User: An exposed phenylalanine lies on a strand beside a helix in the DUF6894 domain-containing protein from Phenylobacterium, and a nanobody is modelled against it.

The target reads: MARYFFHFGDTPRGVDVRGQELPDHNTARIEAVRLLGEVLRDKAGEFWDEQSMKLIITDEAGLMLFVLDVSAIEAPAVTRLRKGPRLID

The starting nanobody reads: QVQLVESGGGLVQAGGTLKLSCAASGSSLRLYNMAWYRQAPGKQRELVASITLFGNTDYADSVKGRFTISKDNAENTLYLRMNSLKPEDTAVYYCKATEEWFSPPKDYWGQGTQVTVSS

A model of the two together, with the target as the first chain:
Amino acid sequence: MARYFFHFGDTPRGVDVRGQELPDHNTARIEAVRLLGEVLRDKAGEFWDEQSMKLIITDEAGLMLFVLDVSAIEAPAVTRLRKGPRLID
Amino acid sequence: QVQLVESGGGLVQAGGTLKLSCAASGSSLRLYNMAWYRQAPGKQRELVASITLFGNTDYADSVKGRFTISKDNAENTLYLRMNSLKPEDTAVYYCKATEEWFSPPKDYWGQGTQVTVSS
């Protein structure tokens, strides 16, 4: 059993200060995948506003154990269709 | 997209107890950070208590030990149990839900419920 802390994004927002007691690292990273999947399902439309999200798992000492990073890239051809013809920034 | 409706306010004598409810619809509260705010006449709205989606709670010093925030994800409802009420607790109490997953954070507010504590 160890205590694992779940943190959202690249900045200290949504910081988990209490943590969760879990049997091992493998259980912790599976729980992280399940949580991230829940967010993606519930926030699928809003995901495209940022095209990325990050979930970080640490131990009690603050050591980073796992980083889950989801990103999406819109191809230039698709961007041109949505916004009309223009130079790529 | 979440809609919040507060209830449970009213008139109570000093030393009394009230339990406020904030019912959510349109979205599950499972992934929201939740909070209670209050606003007394002529004052700015202030944070009373908060609970993260992980269950971490925090309280204003003025209510610590007297108030308890809780979230029931199955009933999609946020609660505030207020014990040992004082006249200074008289205010409109507001429920807030915050999405932290994307930038900038999005806040959703209820319309409030009046709490009046008589001496």

How are replacements judged?

Advisor: All structures and binding outcomes here are computed, not measured. Each candidate is compared with the template, the best design so far. Residues are numbered sequentially along each chain, and replacements are always in the binder.

User: In CDR3, Phe102 rests against target Lys43, Glu46, Phe47, Glu50 and Met53, while Pro104 has no steady contact. How does Phe102Leu with Pro104Glu rank?

Advisor: Below the template in predicted binding. No reliable pose emerges, and either replacement could be responsible.

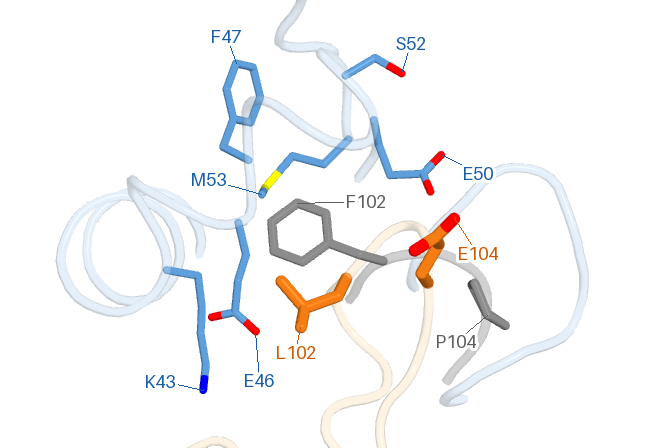
Phe102Leu and Pro104Glu overlaid on the earlier pose near target Lys43, Glu46 and Phe47, with old side chains gray, new ones orange and target residues blue. Only one of the repeated predictions is pictured each time, with dashes for its possible hydrogen bonds; a bond that most other predictions lack is treated as absent in the text.

User: Arg30 in CDR1 forms a salt bridge with target Glu38. How would binding shift with Arg30Glu?

Advisor: It is predicted to weaken. The pose is uncertain, but two facing carboxylates would probably repel.

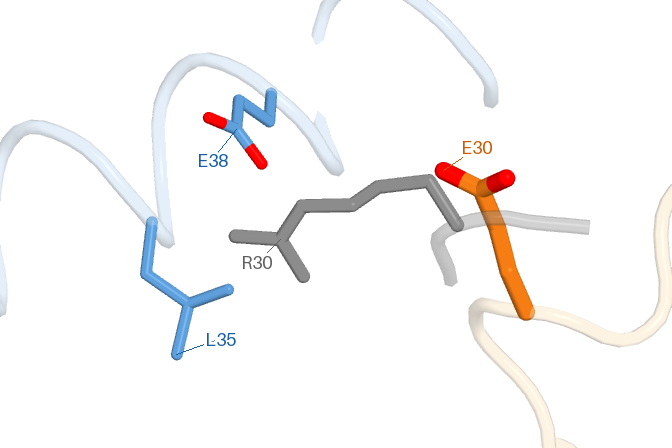
Arg30Glu with target Leu35 and Glu38.

User: Glu100 in CDR3 grazes target Arg13. Is Glu100Asp better, worse or equivalent?

Advisor: About equivalent, as computed, though without a dependable pose. Shortening a marginal side chain while keeping its charge may matter little.

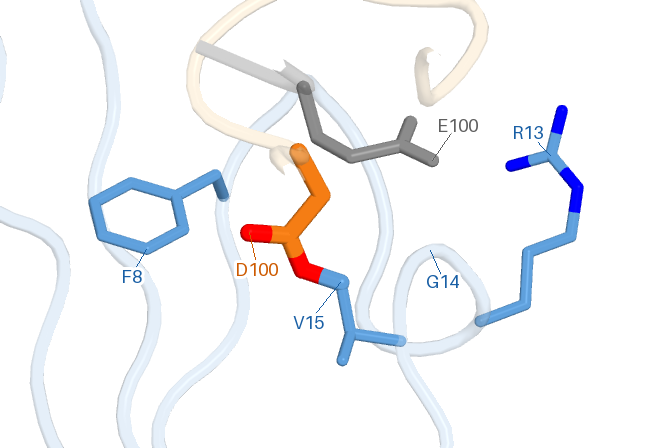
Glu100Asp with target Arg13, Gly14 and Val15.

User: Phe54 in CDR2 contacts target Phe6, Phe8, Asp16 and Leu35. Glu99 in CDR3 pairs with target Lys43 but lies near Glu46. Where does Phe54Met with Glu99Tyr rank?

Advisor: Lower in the predictions, with its placement unresolved. An aromatic ring and a salt bridge go together, so either loss might explain it.

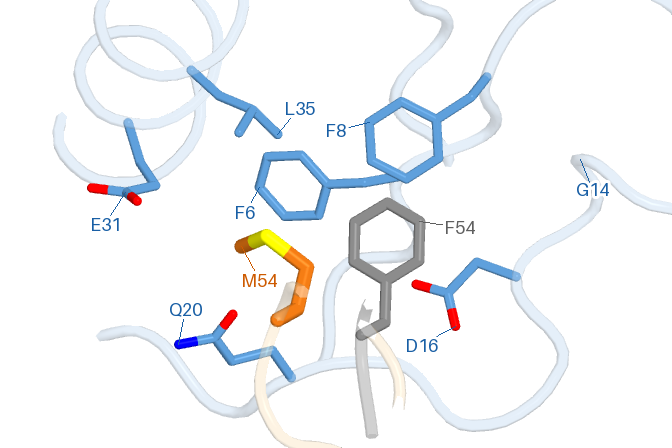
Phe54Met with target Phe6, Phe8, Asp16 and Leu35.

User: Gly55 in CDR2 has no steady target contact. Would Gly55Thr shift binding?

Advisor: Probably not, by the prediction. Threonine makes no lasting contact either.

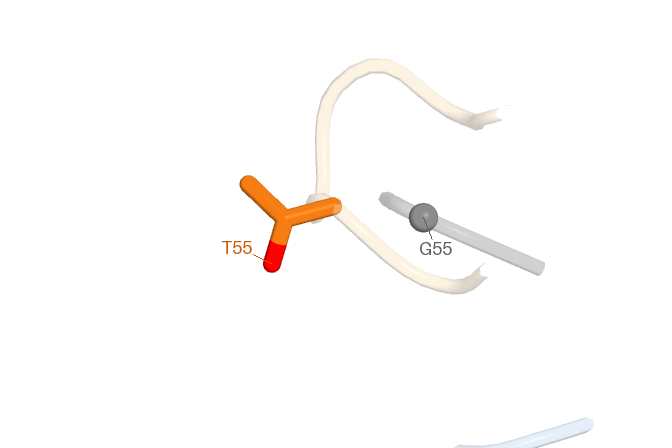
Gly55Thr, with no target residue near enough to draw.

User: Ser50 in CDR2 lacks a steady partner, and Trp101 in CDR3 lies against target Phe8, Leu35, Val39 and Met53. How do you rate Ser50Asp with Trp101Phe?

Advisor: A better predicted binder, and the new template. Asp50 forms a salt bridge with target Arg18. Phe101 keeps target Phe8 and Val39, while binder Phe54 loses target Asp16. The new charge pair plausibly helps, though neither replacement is tested alone.

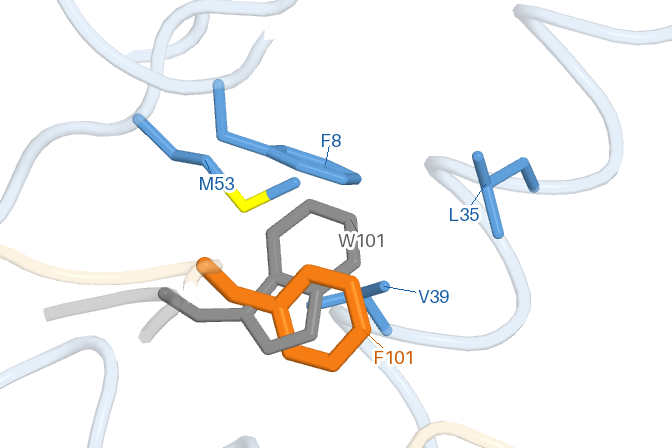
Trp101Phe with target Phe8, Leu35, Val39 and Met53.

User: Asn56 in CDR2 leans on target Arg18 and hydrogen-bonds to the backbone of target Gly19. How does Asn56Ser rank?

Advisor: Roughly level in predicted binding, so Asn56 stays. Serine only brushes Arg18, suggesting that the asparagine's contacts add little here.

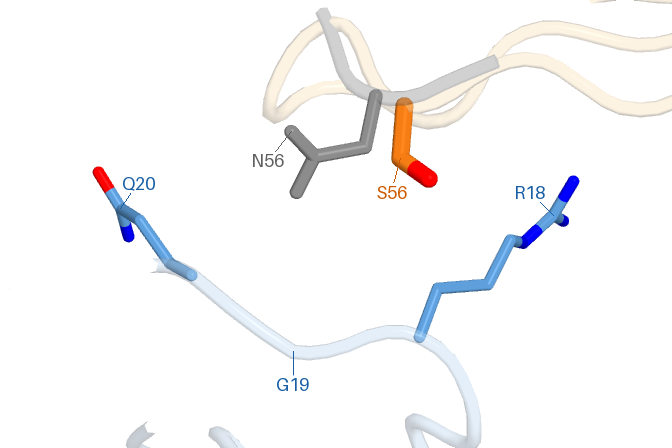
Asn56Ser with target Arg18, Gly19 and Gln20.

User: Arg30 still pairs with target Glu38. What would Arg30Phe do?

Advisor: Binding is expected to weaken greatly, and no clear pose is found. Both replacements here remove the positive charge, which is probably what Glu38 favors.

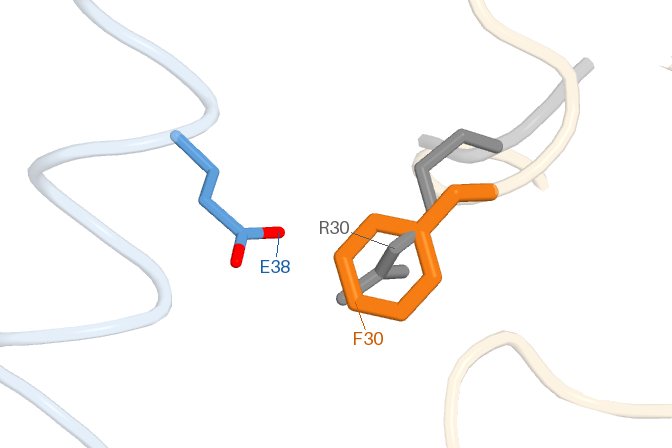
Arg30Phe with target Glu38.

User: Glu99 bridges to target Lys43 near the like-charged Glu46, and Phe102 contacts target Lys43, Glu46, Phe47 and Met53. What is the verdict on Glu99Asp with Phe102Met?

Advisor: A far better predicted binder, which becomes the template. Asp99 keeps the bridge without crowding Glu46, and Met102 only skims Lys43. The pose shifts: binder Asn33 hydrogen-bonds to the backbone of target Val15, and binder Thr52 to target Asp16, while binder Tyr32 loses its bond to Lys43. Reduced repulsion and closer engagement of that target loop may both contribute, but the credit belongs to the pair.

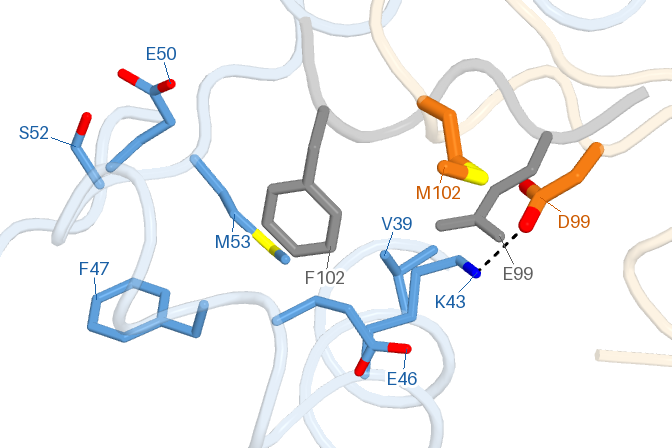
Glu99Asp and Phe102Met with target Lys43, Glu46, Phe47 and Met53.

User: Phe101 now sits among target Phe8, Val15, Leu35, Val39 and Lys43. Where does Phe101Ala rank?

Advisor: Far below the template, as modelled. Alanine reaches only Phe8 and Lys43, and binder Phe54 loses Val15. A methyl group probably leaves this hydrophobic patch underfilled.

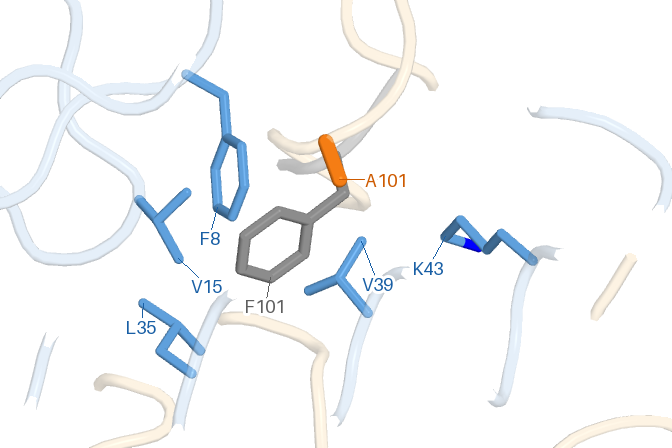
Phe101Ala with target Phe8, Val15, Leu35, Val39 and Lys43.

User: Phe54 touches target Phe6, Val15, Asp16, Gln20 and Leu35, and Glu100 touches Val15. How would binding respond to Phe54Gln with Glu100Ile?

Advisor: It is predicted to fall sharply. The pose moves, with Gln54 hydrogen-bonding to the backbone of target Phe6 and Gly14, and Ile100 meeting target Arg13. Binder Asp50 loses its salt bridge. The new bonds may be poor compensation for the ring's packing, although the two replacements cannot be separated.

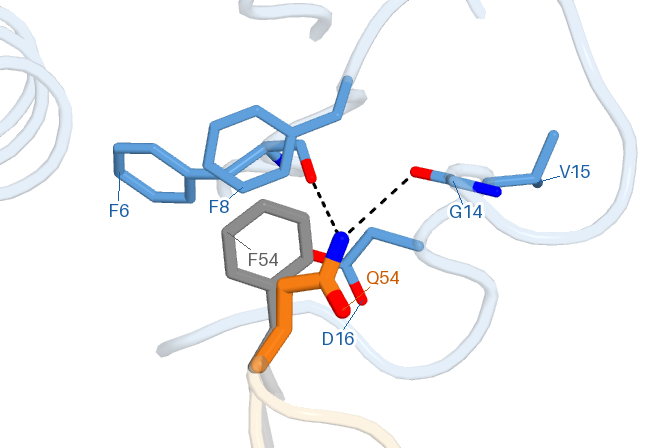
Phe54Gln with target Phe6, Gly14, Val15 and Asp16, the old binder overlaid on the new pose.

User: In CDR2, Asp50 and Asp58 both form salt bridges with target Arg18. Is Asp50Asn with Asp58Glu better, worse or equivalent?

Advisor: Far worse in the predictions. Neutral Asn50 has no steady contact, and the longer Glu58 hardly reaches Arg18. Losing both bridges is the likely cause.

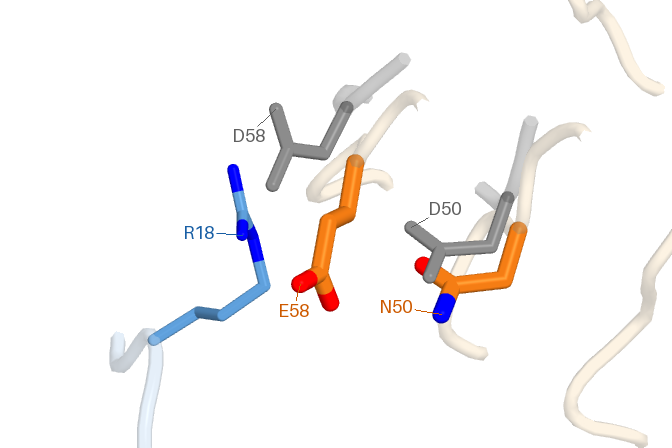
Asp50Asn and Asp58Glu with target Arg18.

User: Leu31 in CDR1 nestles against Glu38, Val39 and Asp42 on the target helix, while Pro105 in CDR3 has no steady contact. How does Leu31Phe with Pro105Met rank?

Advisor: Far lower in computed binding, with no trustworthy pose. The ring may crowd the helix, or losing proline may loosen CDR3.

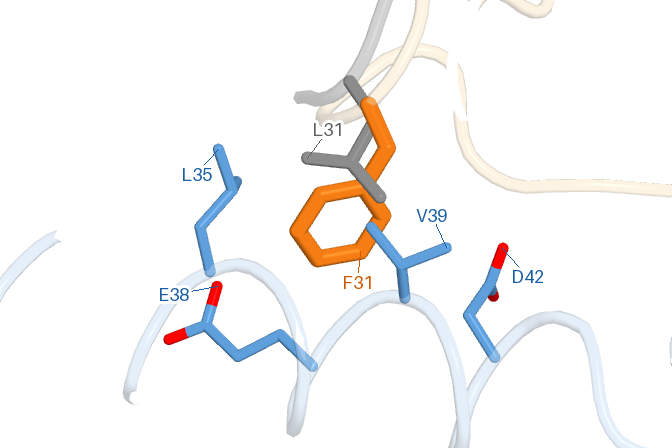
Leu31Phe with target Leu35, Glu38, Val39 and Asp42.

User: Asp50 pairs with target Arg18, and Thr52 in CDR2 touches and hydrogen-bonds to target Asp16. How would Asp50Glu with Thr52Ile shift binding?

Advisor: A large weakening is predicted, and the pose is uncertain. Isoleucine has no hydroxyl to offer Asp16, and glutamate may be too long for the bridge.

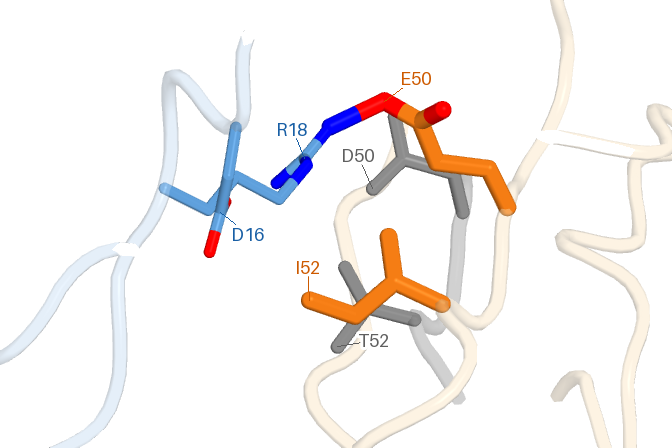
Asp50Glu and Thr52Ile with target Asp16 and Arg18.

User: How do you rate Thr52Ser alone, at that same contact with target Asp16?

Advisor: A better binder by prediction, so it is carried forward. Serine keeps the hydrogen bond and packing. Binder Asn56 gains a backbone hydrogen bond to target Arg18, although binder Asp58 loses its bridge there. Dropping a methyl group may let the loops settle closer.

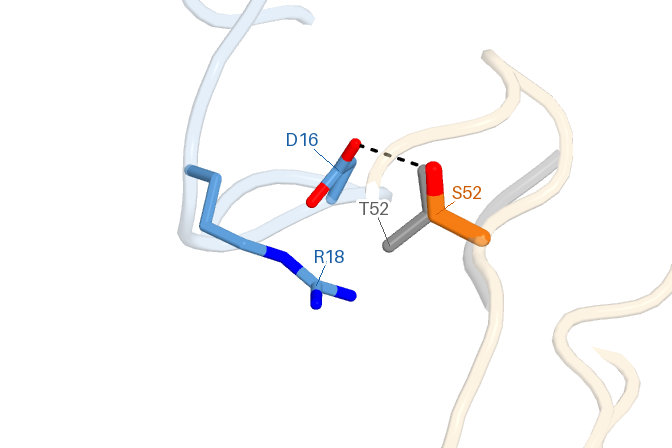
Thr52Ser with target Asp16 and Arg18.

User: Phe54 retains its contacts around target Phe6 and Leu35, and Asp99 its bridge to target Lys43. Where does Phe54Leu with Asp99Val rank?

Advisor: Far beneath the template in predicted binding, without a settled pose. Valine cannot form the bridge, and leucine may fill less space than the ring.

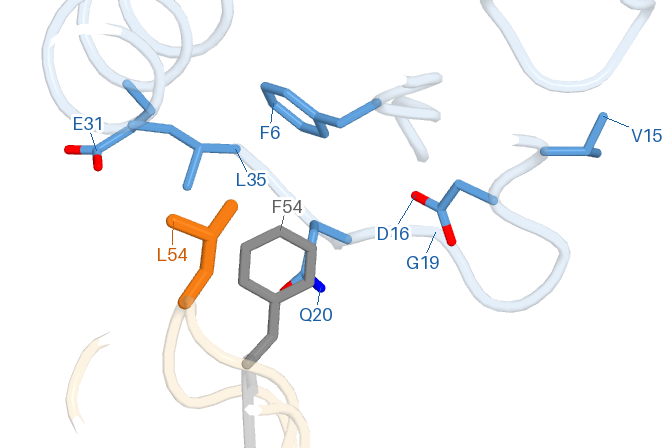
Phe54Leu with target Phe6, Val15, Asp16 and Leu35.

User: What would Phe54Leu do by itself, against target Phe6, Val15, Asp16, Gln20 and Leu35?

Advisor: Modelled binding weakens greatly. Leucine keeps only Val15 and Asp16. Binder Asn56 loses its backbone bond to target Arg18, and binder Phe101 loses target Leu35. Hydrophobicity alone seems insufficient without the ring's reach. This replacement could also explain the previous result, leaving the cost of Asp99Val unknown.

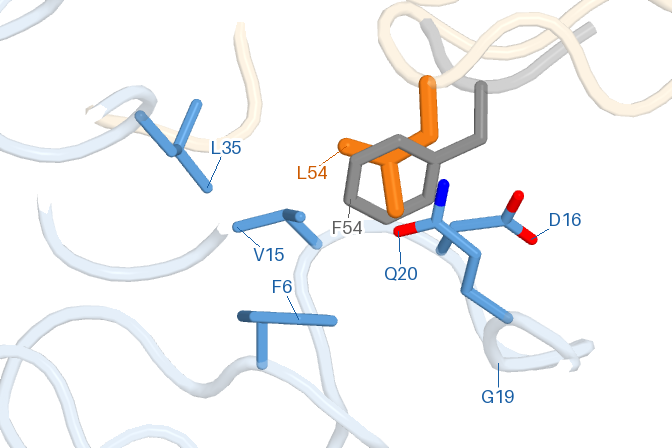
Phe54Leu with target Phe6, Val15, Asp16, Gln20 and Leu35.

User: The backbone of Thr57 in CDR2 hydrogen-bonds to target Arg18, and Phe101 contacts target Phe8, Val15, Leu35, Val39 and Lys43. What is the verdict on Thr57Glu with Phe101Trp?

Advisor: A much worse predicted binder. Glu57 keeps the backbone bond and binder Pro105 gains target Arg13, but Trp101 misses Val15 and Leu35. The larger ring may fit poorly, though Glu57 could share the blame.

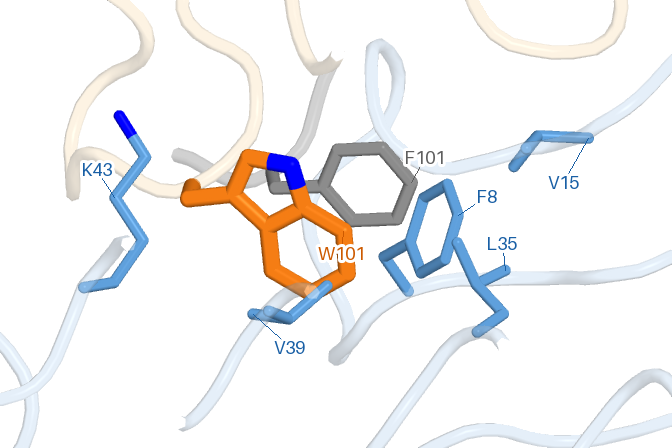
Phe101Trp with target Phe8, Val15, Leu35, Val39 and Lys43.

User: Asp50 bridges to target Arg18, and Ser52 bonds to target Asp16. How does Asp50Gln with Ser52Asn rank?

Advisor: Far below the template in the predictions, with no convincing pose. Glutamine lacks the charge, and asparagine may be too bulky beside Asp16.

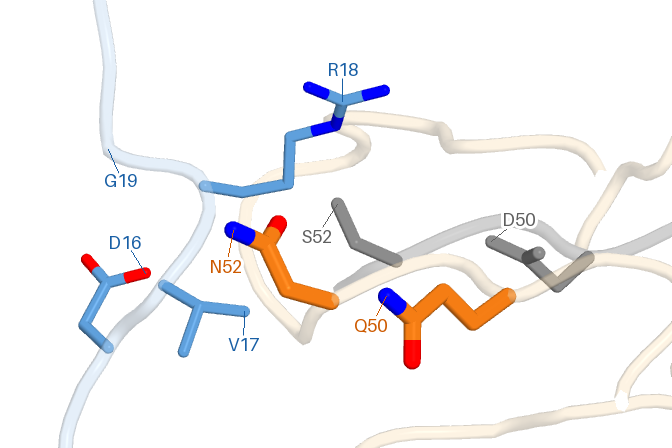
Asp50Gln and Ser52Asn with target Asp16 and Arg18.

User: Which design comes out best overall?

Advisor: The one carrying Ser50Asp, Thr52Ser, Glu99Asp, Trp101Phe and Phe102Met. It is predicted to bind far better than the start, with a confidently modelled interface.

Its sequence is: QVQLVESGGGLVQAGGTLKLSCAASGSSLRLYNMAWYRQAPGKQRELVADISLFGNTDYADSVKGRFTISKDNAENTLYLRMNSLKPEDTAVYYCKATDEFMSPPKDYWGQGTQVTVSS

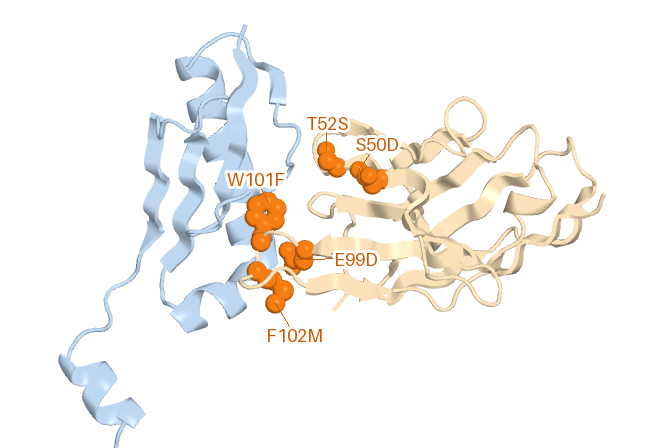
The final complex, with the target pale blue, the binder pale orange and side chains that differ from the start as orange spheres.

User: What does this target want from a binder?

Advisor: The predictions favor phenylalanines at binder positions 54 and 101, covering the hydrophobic patch of target Phe6, Phe8, Val15, Leu35 and Val39, with Leu31 against the helix. Around them, they favor complementary charges: binder Arg30 for target Glu38, Asp50 for target Arg18, and Asp99 for target Lys43. A small hydroxyl side chain at binder position 52 suits target Asp16, while binder Asn33, Asn56 and Thr57 add hydrogen bonds along that loop.

They disfavor shrinking either phenylalanine or removing the positive charge at position 30. Less certainly, since these replacements come in pairs, they argue against neutralizing or lengthening Asp50 and against extra bulk at positions 31, 52 and 101.